Designing a minibinder against a LytTR-type domain from Porphyromonas

A surface that mixes oily and charged side chains makes two demands on a binder. The oily groups must be covered closely enough to exclude water, while any polar group that loses its water needs a new partner. This is the problem posed by the target here, an HTH LytTR-type domain-containing protein from Porphyromonas, of which the sequence shown may be a single domain.

Target sequence: MVVYKKSCHKEYMIVDFYDQICCLLGDSHRVYIIYNDFTVRSLPLSIEIAQEITRKFYFERINYYTIINTRYFQRVKSCRMLELKNGMKFKVSRRKWHLFKE

Starting binder, 92 residues: MSKAEKLVEKMSEEEVEDLYLAAKMAYYAVKDSDNPKFFKKVKKLVEKALKEIEKYGVEELKEALEEKFGKEIAEKFDKMVEYLQEILKFLQ

Folding the sequences together gives this model.
Amino acid sequence: MVVYKKSCHKEYMIVDFYDQICCLLGDSHRVYIIYNDFTVRSLPLSIEIAQEITRKFYFERINYYTIINTRYFQRVKSCRMLELKNGMKFKVSRRKWHLFKE
Amino acid sequence: MSKAEKLVEKMSEEEVEDLYLAAKMAYYAVKDSDNPKFFKKVKKLVEKALKEIEKYGVEELKEALEEKFGKEIAEKFDKMVEYLQEILKFLQ
């Protein structure tokens, strides 16, 4: 399946803000927001909290420590590798791989 | 020197802006979510954050932030506290 944008209700959303974020990296203590210009912000939120916060904006958690903005998805490669439009690359967990293969 | 002034002395503008952003993101997510596991985790986090803020004093922190960083940053701190309070109100 190819990742694509979904229709969403334009109610109370700050779409432009999330469109600038390419991925979030983190653990149970902090997440690092990586913007498309490679600037970084650090928030005291667990990656689990960040996952729910970003879910309605087409972000997908692809492994233990990585959430990507699927609008920045470019392609998949062998060995469960995913590349974003900004050239960042991540390993996709076996459980999530079905979302991106094909 | 107050506790609030000591804390703010170690802070940067960026840290206040990051906290404001985190609170804002959490607020809108809570309003749009129906996930009880998420609600439990966010409630715990927000309660801890507000307890820490109250420990230093909300007005004392705001005044120290305004003195060091100016009115714009102090207003972001106010907004952050409001978002945190609104989250708890929604989840109670």
């Amino acid at each position: 399946m190819v990742v694509y944008k979904k229709s969403c209700h334009k109610e109370y959303m700050i779409v432009d803000f999330y469109d600038q974020i390419c991925c979030l990296l983190g653990d149970s203590h902090r997440v690092y927001i990586i913007y498309n210009d490679f600037t970084v912000r650090s928030l005291p939120l667990s990656i689990e909290i960040a996952q729910e916060i970003t879910r309605k904006f087409y972000f997908e958690r692809i492994n233990y420590y990585t959430i990507i903005n699927t609008r920045y998805f470019q392609r998949v490669k062998s060995c469960r590798m995913l590349e974003l439009k900004n050239g960042m690359k991540f390993k996709v967990s076996r459980r999530k791989w079905h979302l991106f293969k094909e | 020197m107050s506790k609030a002034e000591k804390l703010v002395e170690k802070m940067s503008e960026e840290e206040v802006e990051d906290l404001y952003l985190a609170a804002k993101m959490a607020y809108y997510a809570v309003k749009d979510s129906d996930n009880p596991k998420f609600f439990k985790k966010v409630k715990k986090l927000v309660e801890k954050a507000l307890k820490e803020i109250e420990k230093y004093g909300v007005e004392e922190l705001k005044e120290a932030l305004e003195e060091k960083f100016g009115k714009e940053i102090a207003e972001k701190f106010d907004k952050m506290v409001e978002y945190l309070q609104e989250i708890l109100k929604f989840l109670q």

All structures and binding outcomes here come from computer prediction, and none has been measured in an experiment. Every mutation is made in the binder, and each trial is compared with the template, meaning the best design so far. The first template is the starting binder, which the prediction cannot place on the target with confidence.

Is p.Leu65Ile bad news for predicted binding? No, it is neutral news. The mutation exchanges one hydrophobic side chain for its isomer in the binder's fourth helix. Neither version settles into a reliable position on the target, so there are no contacts to compare, and the template keeps Leu65.

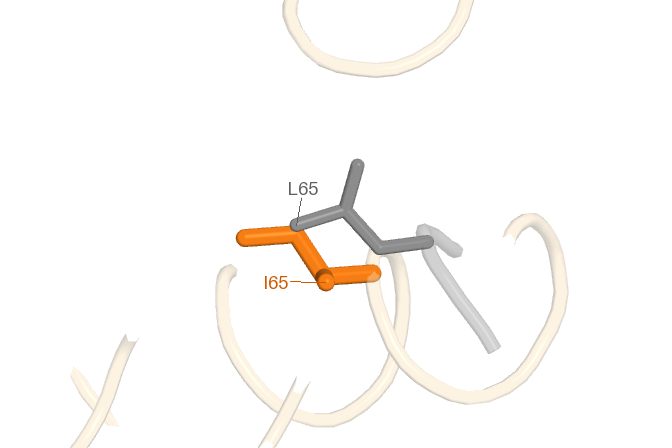
Close-up of p.Leu65Ile, with no target residue near enough to draw; in all close-ups the old side chain is gray, the new one orange and target residues blue. Dashes in these pictures mark polar contacts in a single prediction; only those that persist from model to model count as bonds in the text.

Which direction does predicted affinity move with p.Asp18Asn? Upward. The binder now takes up a defined position, with Asn18, in its second helix, lying against the target's Arg41 and Ser42. It hydrogen-bonds to Arg41 and to the backbone of Ser42. An amide can donate hydrogen bonds as well as accept them, which a charged carboxylate cannot, and that probably suits this strand of the target. The template gains Asn18.

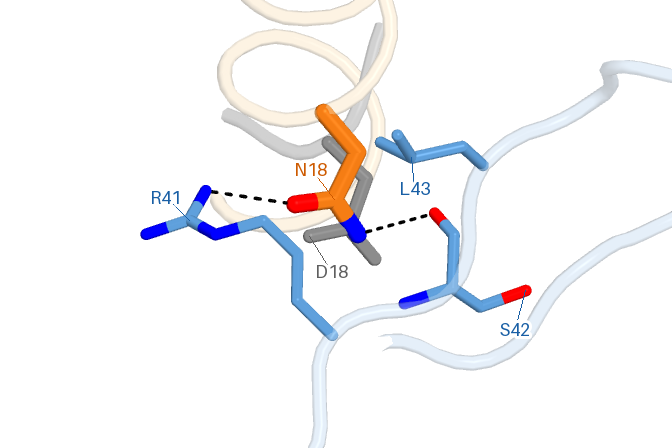
Close-up of p.Asp18Asn with the target's Arg41, Ser42 and Leu43.

Is the combined effect of p.Asn18His and p.Ser33Ile on predicted affinity positive, negative or null? Strongly negative. The binder no longer docks convincingly. In the template, Asn18 bonds to the target's Arg41 and Ser42, while Ser33, in a binder loop, hydrogen-bonds to the target's Glu52. A histidine ring may not reproduce the amide's geometry, and isoleucine has no hydroxyl to offer. Either change could be responsible, and both are dropped.

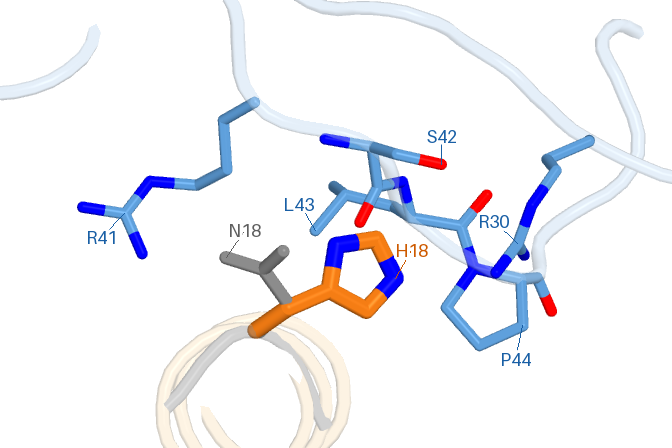
Close-up of p.Asn18His, with the variant laid onto the earlier design's pose, near the target's Arg30, Arg41, Ser42, Leu43 and Pro44.

Does p.Asp32Gln spell trouble for predicted binding? Yes, it suffers badly. Asp32, at the end of the binder's second helix, rests against the target's Lys56 and forms a salt bridge with it. Glutamine is longer and uncharged, and with it the binder has no dependable placement. The lost charge pairing is a likely cause, so Asp32 stays.

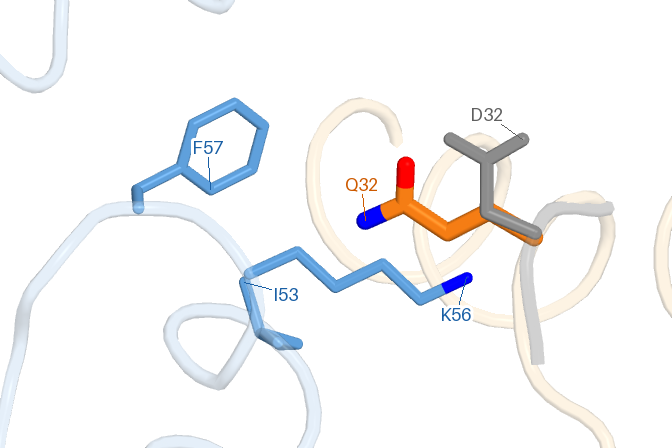
Close-up of p.Asp32Gln with the target's Ile53, Lys56 and Phe57.

Which way do p.Lys24Arg and p.Asn35Gln together move predicted affinity? Steeply downward. The template's Lys24 hydrogen-bonds to the backbone of the target's Lys10, and its loop residue Asn35 touches and hydrogen-bonds to the target's Glu52. Both replacements keep the general chemistry but extend the reach, which may misplace a polar group. The variant cannot be positioned reliably, the two effects cannot be separated, and neither mutation is kept.

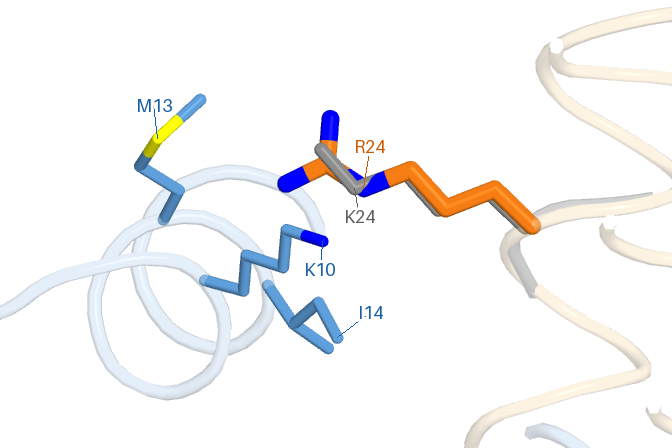
Close-up of p.Lys24Arg with the target's Lys10, Met13 and Ile14.

Is the predicted effect of p.Ala29Arg on affinity positive, negative or null? Negative, by a wide margin. Ala29, in the binder's second helix, sets its methyl group against the target's Ile53. With arginine there, no trustworthy complex emerges. A long, charged side chain probably has neither room nor a partner at this close hydrophobic contact. The template keeps alanine.

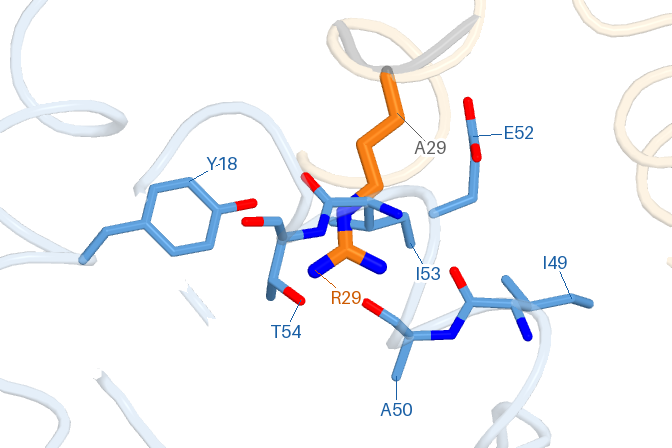
Close-up of p.Ala29Arg, with the variant laid onto the earlier design's pose, among target residues including Tyr18, Ile49, Glu52 and Ile53.

Is p.Tyr28Glu bad news for predicted binding? No, good news: it rises. Tyr28, in the second helix, leans on the target's Ile14, whereas Glu28 makes no consistent contact in this variant. Elsewhere, the binder's Lys41 gains a contact with the target's Glu48, and its Asp32 stops packing against the target's Lys56. These shifts suggest a small repositioning but do not clearly explain the gain. Glu28 joins the template.

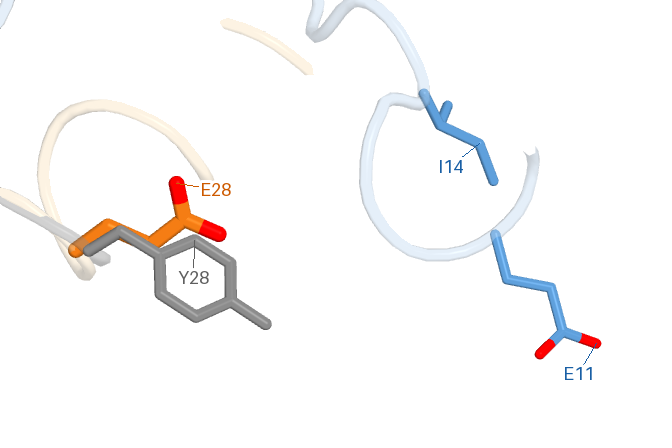
Close-up of p.Tyr28Glu with the target's Glu11 and Ile14.

Where does predicted affinity go with p.Ala26Thr and p.Ala29Val? Far downward. In the template, Ala29 sits against the target's Ile53 and Ala26 only grazes it. Both replacements add a branch close to the helix backbone, and the binder loses its defined placement. Crowding would fit the earlier result with Arg29, though neither mutation can be blamed alone. Both alanines stay.

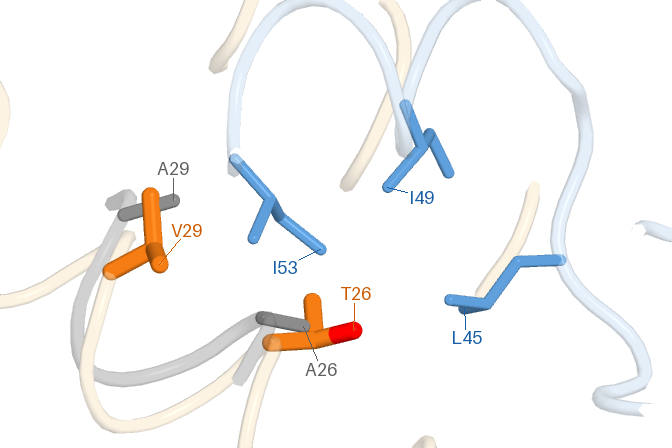
Close-up of p.Ala29Val and p.Ala26Thr with the target's Leu45, Ile49 and Ile53.

Is the effect of p.Lys89Ala on predicted affinity positive, negative or null? Essentially null. Position 89 lies in the binder's fifth helix, and neither lysine nor alanine there holds a contact with the target. Removing this charge seems to matter little to the interface, and the template is unchanged.

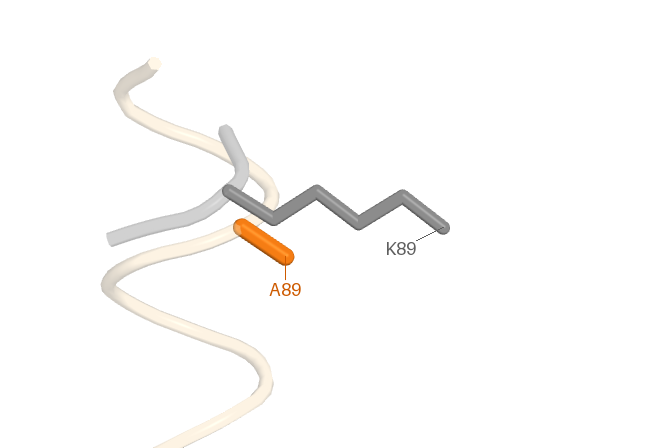
Close-up of p.Lys89Ala, with no target residue near enough to draw.

Are p.Asn18Asp and p.Ala26Ile bad news for predicted binding? Yes, it falls sharply. Asp18 forms a salt bridge with the target's Arg41 but gives up the hydrogen bond to the target's Ser42 backbone. Ile26 reaches the target's Leu45, where alanine only brushed Ile53. Meanwhile the binder's Leu19 and Ala22 lose their contacts with the target's Pro44 and Leu43, respectively. The missing backbone bond, the added bulk or both may outweigh the new contacts, and the pair is discarded.

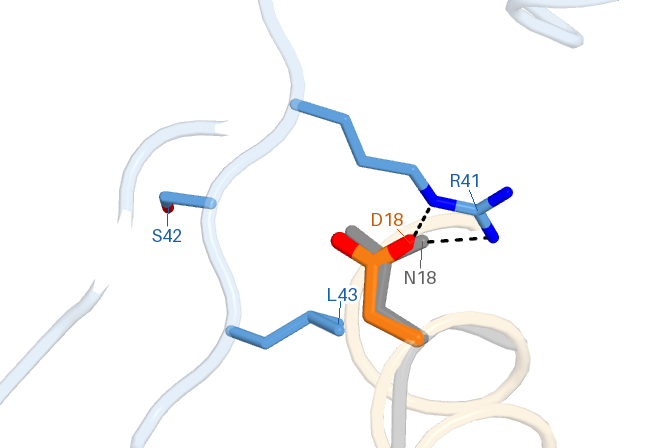
Close-up of p.Asn18Asp, with the old binder laid onto the new pose, beside the target's Arg41, Ser42 and Leu43.

Which direction does predicted affinity take with p.Tyr27Leu? Downward. Neither side chain at this second-helix position is in steady touch with the target, so the contacts do not explain the loss. Tyrosine might help support the binder's own fold, but that is conjecture. Tyr27 is retained.

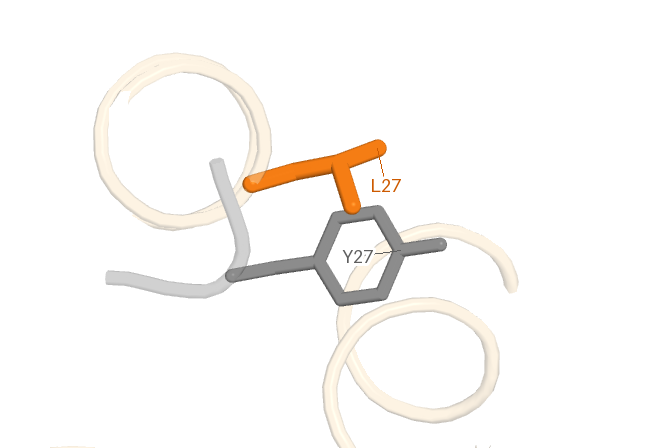
Close-up of p.Tyr27Leu, with no target residue near enough to draw.

Does p.Ala22Gly have a positive, negative or null effect on predicted affinity? Negative. Ala22, in the second helix, nestles against the target's Leu43 and Leu45. Glycine only skims Leu43, and the binder's Asn18 also loses its contact with that leucine. Deleting the methyl group probably leaves a gap in the hydrophobic packing, and glycine may loosen the helix too. Ala22 stays.

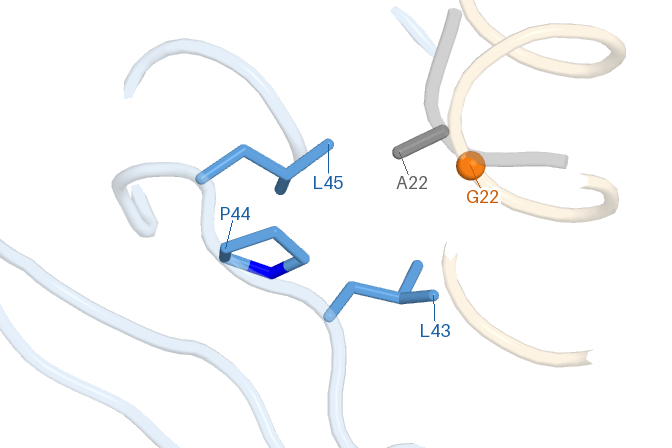
Close-up of p.Ala22Gly with the target's Leu43, Pro44 and Leu45.

Is p.Leu19Tyr bad news for predicted binding? No, it makes little difference. Leucine and tyrosine at this second-helix position both lie against the target's Pro44. The binder's Ala22 picks up a contact with that proline, while its Asn18 loses one with the target's Leu43. There appears to be room for a ring here but no reward for it, so the template keeps Leu19.

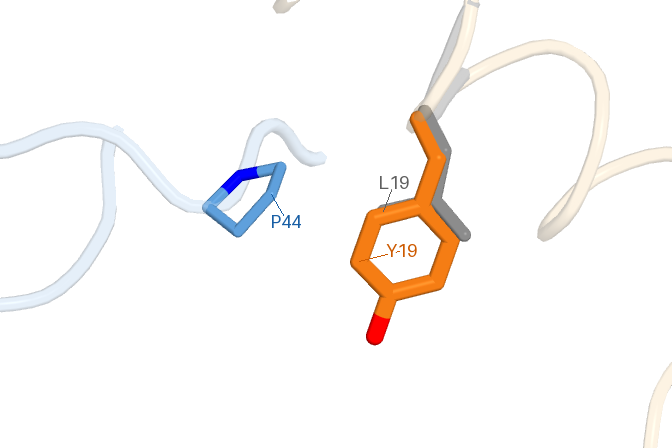
Close-up of p.Leu19Tyr, with the old binder laid onto the new pose, beside the target's Pro44.

Which way does p.Phe38Leu move predicted affinity? A long way down. Phe38, in the binder's third helix, covers the target's Ile49 and Glu52, but leucine reaches only Glu52. The binder's Ser33 also loses its hydrogen bond and packing with Glu52. The broad ring seems both to shield a hydrophobic residue and to keep the nearby loop in place. Phe38 remains.

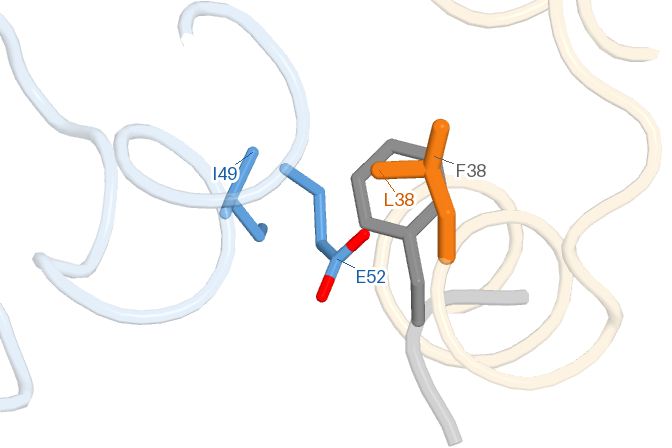
Close-up of p.Phe38Leu with the target's Ile49 and Glu52.

Is the predicted effect of p.Leu21Trp on affinity positive, negative or null? Heavily negative. Like leucine, tryptophan in this part of the second helix meets the target's Phe17 and Arg41, but other contacts shift. The binder's Asn18 trades packing on the target's Leu43 for Ser42, its Ala22 leaves the target's Leu45, and its Lys41 leaves the target's Glu48. The larger ring may wedge the surfaces apart, and Leu21 is kept.

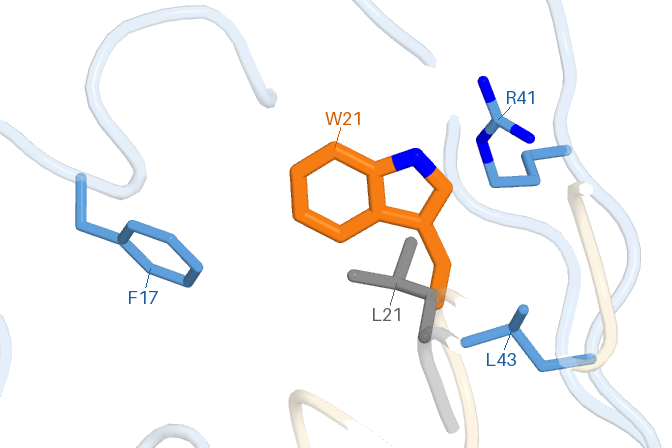
Close-up of p.Leu21Trp with the target's Phe17, Arg41 and Leu43.

Does p.Ala22Asp bode ill for predicted binding? Yes, the loss is large. Aspartate puts a negative charge where alanine touches the target's Leu43 and Leu45, and the binder no longer finds a convincing position. Burying a carboxylate against leucines is probably too costly. Taken with the glycine result, this suggests a site for a small nonpolar side chain, and Ala22 stays.

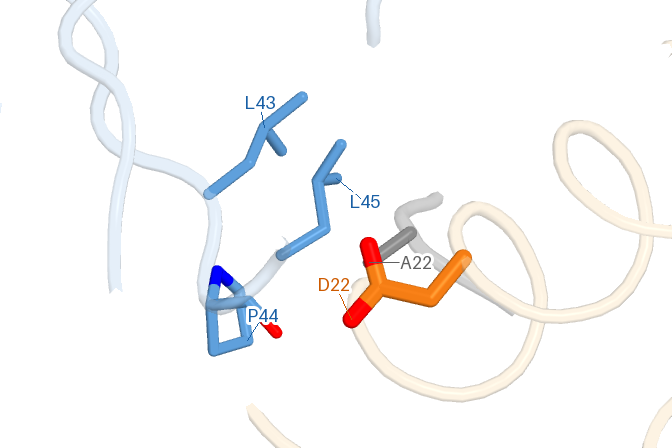
Close-up of p.Ala22Asp with the target's Leu43, Pro44 and Leu45.

Which direction does predicted affinity move with p.Asn18Asp and p.Asp34Asn? Sharply downward. Loop position 34 has no lasting target contact in either form. Asp18 again makes a salt bridge with the target's Arg41 but loses the target's Ser42 backbone and Leu43, and the binder's Val42 comes away from the target's Ile49. Although this trial does not isolate position 18, it agrees with the gain first seen from asparagine alone. Neither mutation is adopted.

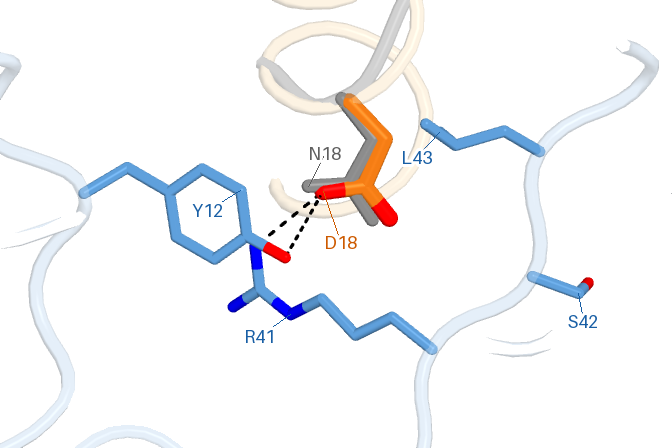
Close-up of p.Asn18Asp, with the old binder laid onto the new pose, near the target's Tyr12, Arg41, Ser42 and Leu43.

Is the joint effect of p.Lys24Gln and p.Lys41Leu on predicted affinity positive, negative or null? Positive. By this stage Lys24 has no steady target contact, and Gln24 has none either. In the binder's third helix, Lys41 touches the target's Glu48 and Ile49, whereas Leu41 touches only Ile49. The binder's Leu19 also eases off the target's Pro44. Leucine may be the better partner for isoleucine, but the credit cannot be divided, and both mutations enter the template.

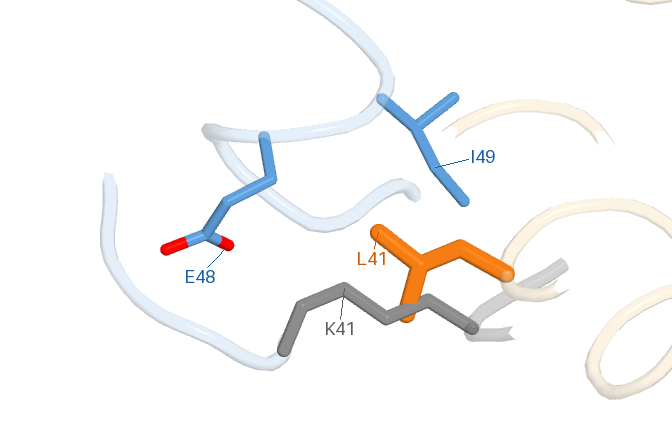
Close-up of p.Lys41Leu with the target's Glu48 and Ile49.

Are p.Leu19Met and p.Met80Tyr bad news for predicted binding? No, it stays about level. Met19, like the leucine it replaces, only glances off the target's Pro44, and position 80 in the fifth helix holds no target contact either way. The binder's Asn18 gains packing on the target's Ser42, while its Ser33 loses packing on the target's Glu52. Both mutated sites seem peripheral, and the template stands.

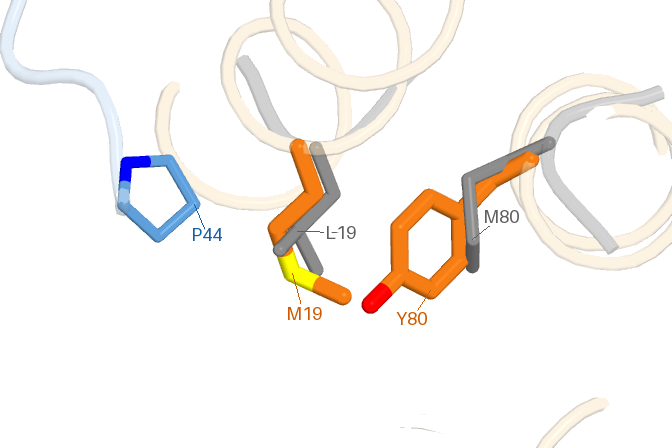
Close-up of p.Leu19Met and p.Met80Tyr, with the target's Pro44 drawn.

The best design overall therefore carries p.Asp18Asn, p.Lys24Gln, p.Tyr28Glu and p.Lys41Leu. It is predicted to bind far better than the starting binder, with a confidently modelled interface.

Final binder: MSKAEKLVEKMSEEEVENLYLAAQMAYEAVKDSDNPKFFKLVKKLVEKALKEIEKYGVEELKEALEEKFGKEIAEKFDKMVEYLQEILKFLQ

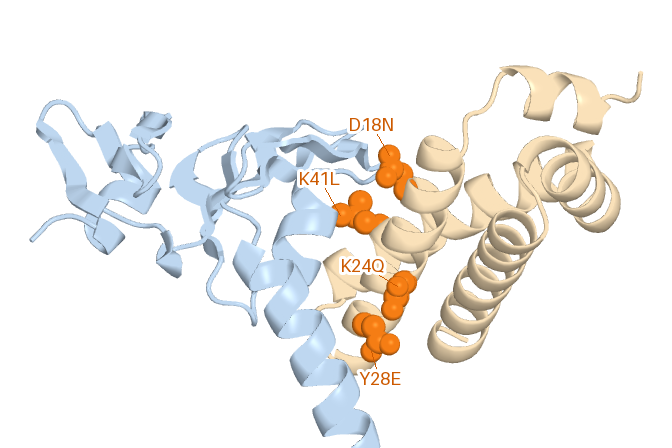
The whole final complex, with the target pale blue, the binder pale orange and the side chains that differ from the start shown as orange spheres.

The predictions favor a closely fitted hydrophobic center supplied by the binder's second and third helices. Small alanines suit positions 22 and 29, against the target's Leu45 and Ile53, and a medium-sized leucine suits position 21, against the target's Phe17 and Arg41. An aromatic ring is favored at 38, spanning the target's Ile49, Glu52 and Ile53, and the binder's Leu41, Val42 and Leu45 gather around the same Ile49. The binder's Met25, never varied, touches the target's Phe17, Tyr18, Leu43 and Ile53, while its Glu28 meets the target's Ile14 in the final model.

Around that center, the predictions favor specific polar partners: asparagine at binder position 18 for the target's Arg41 and Ser42 backbone, and aspartate at 32 for the target's Lys56. Ser33 and Asn35 provide short hydrogen-bonding side chains for the target's Glu52, though each is tested only alongside another mutation. Binder positions 19, 65, 80 and 89 appear tolerant of the changes tried, while Tyr27 seems worth keeping despite its lack of contacts. The changes the predictions disfavor are charge at 22 or 29, added bulk at 21 and probably around 26 and 29, smaller side chains at 22 or 38, loss of the acid at 32, and trading the backbone hydrogen bond at 18 for a salt bridge.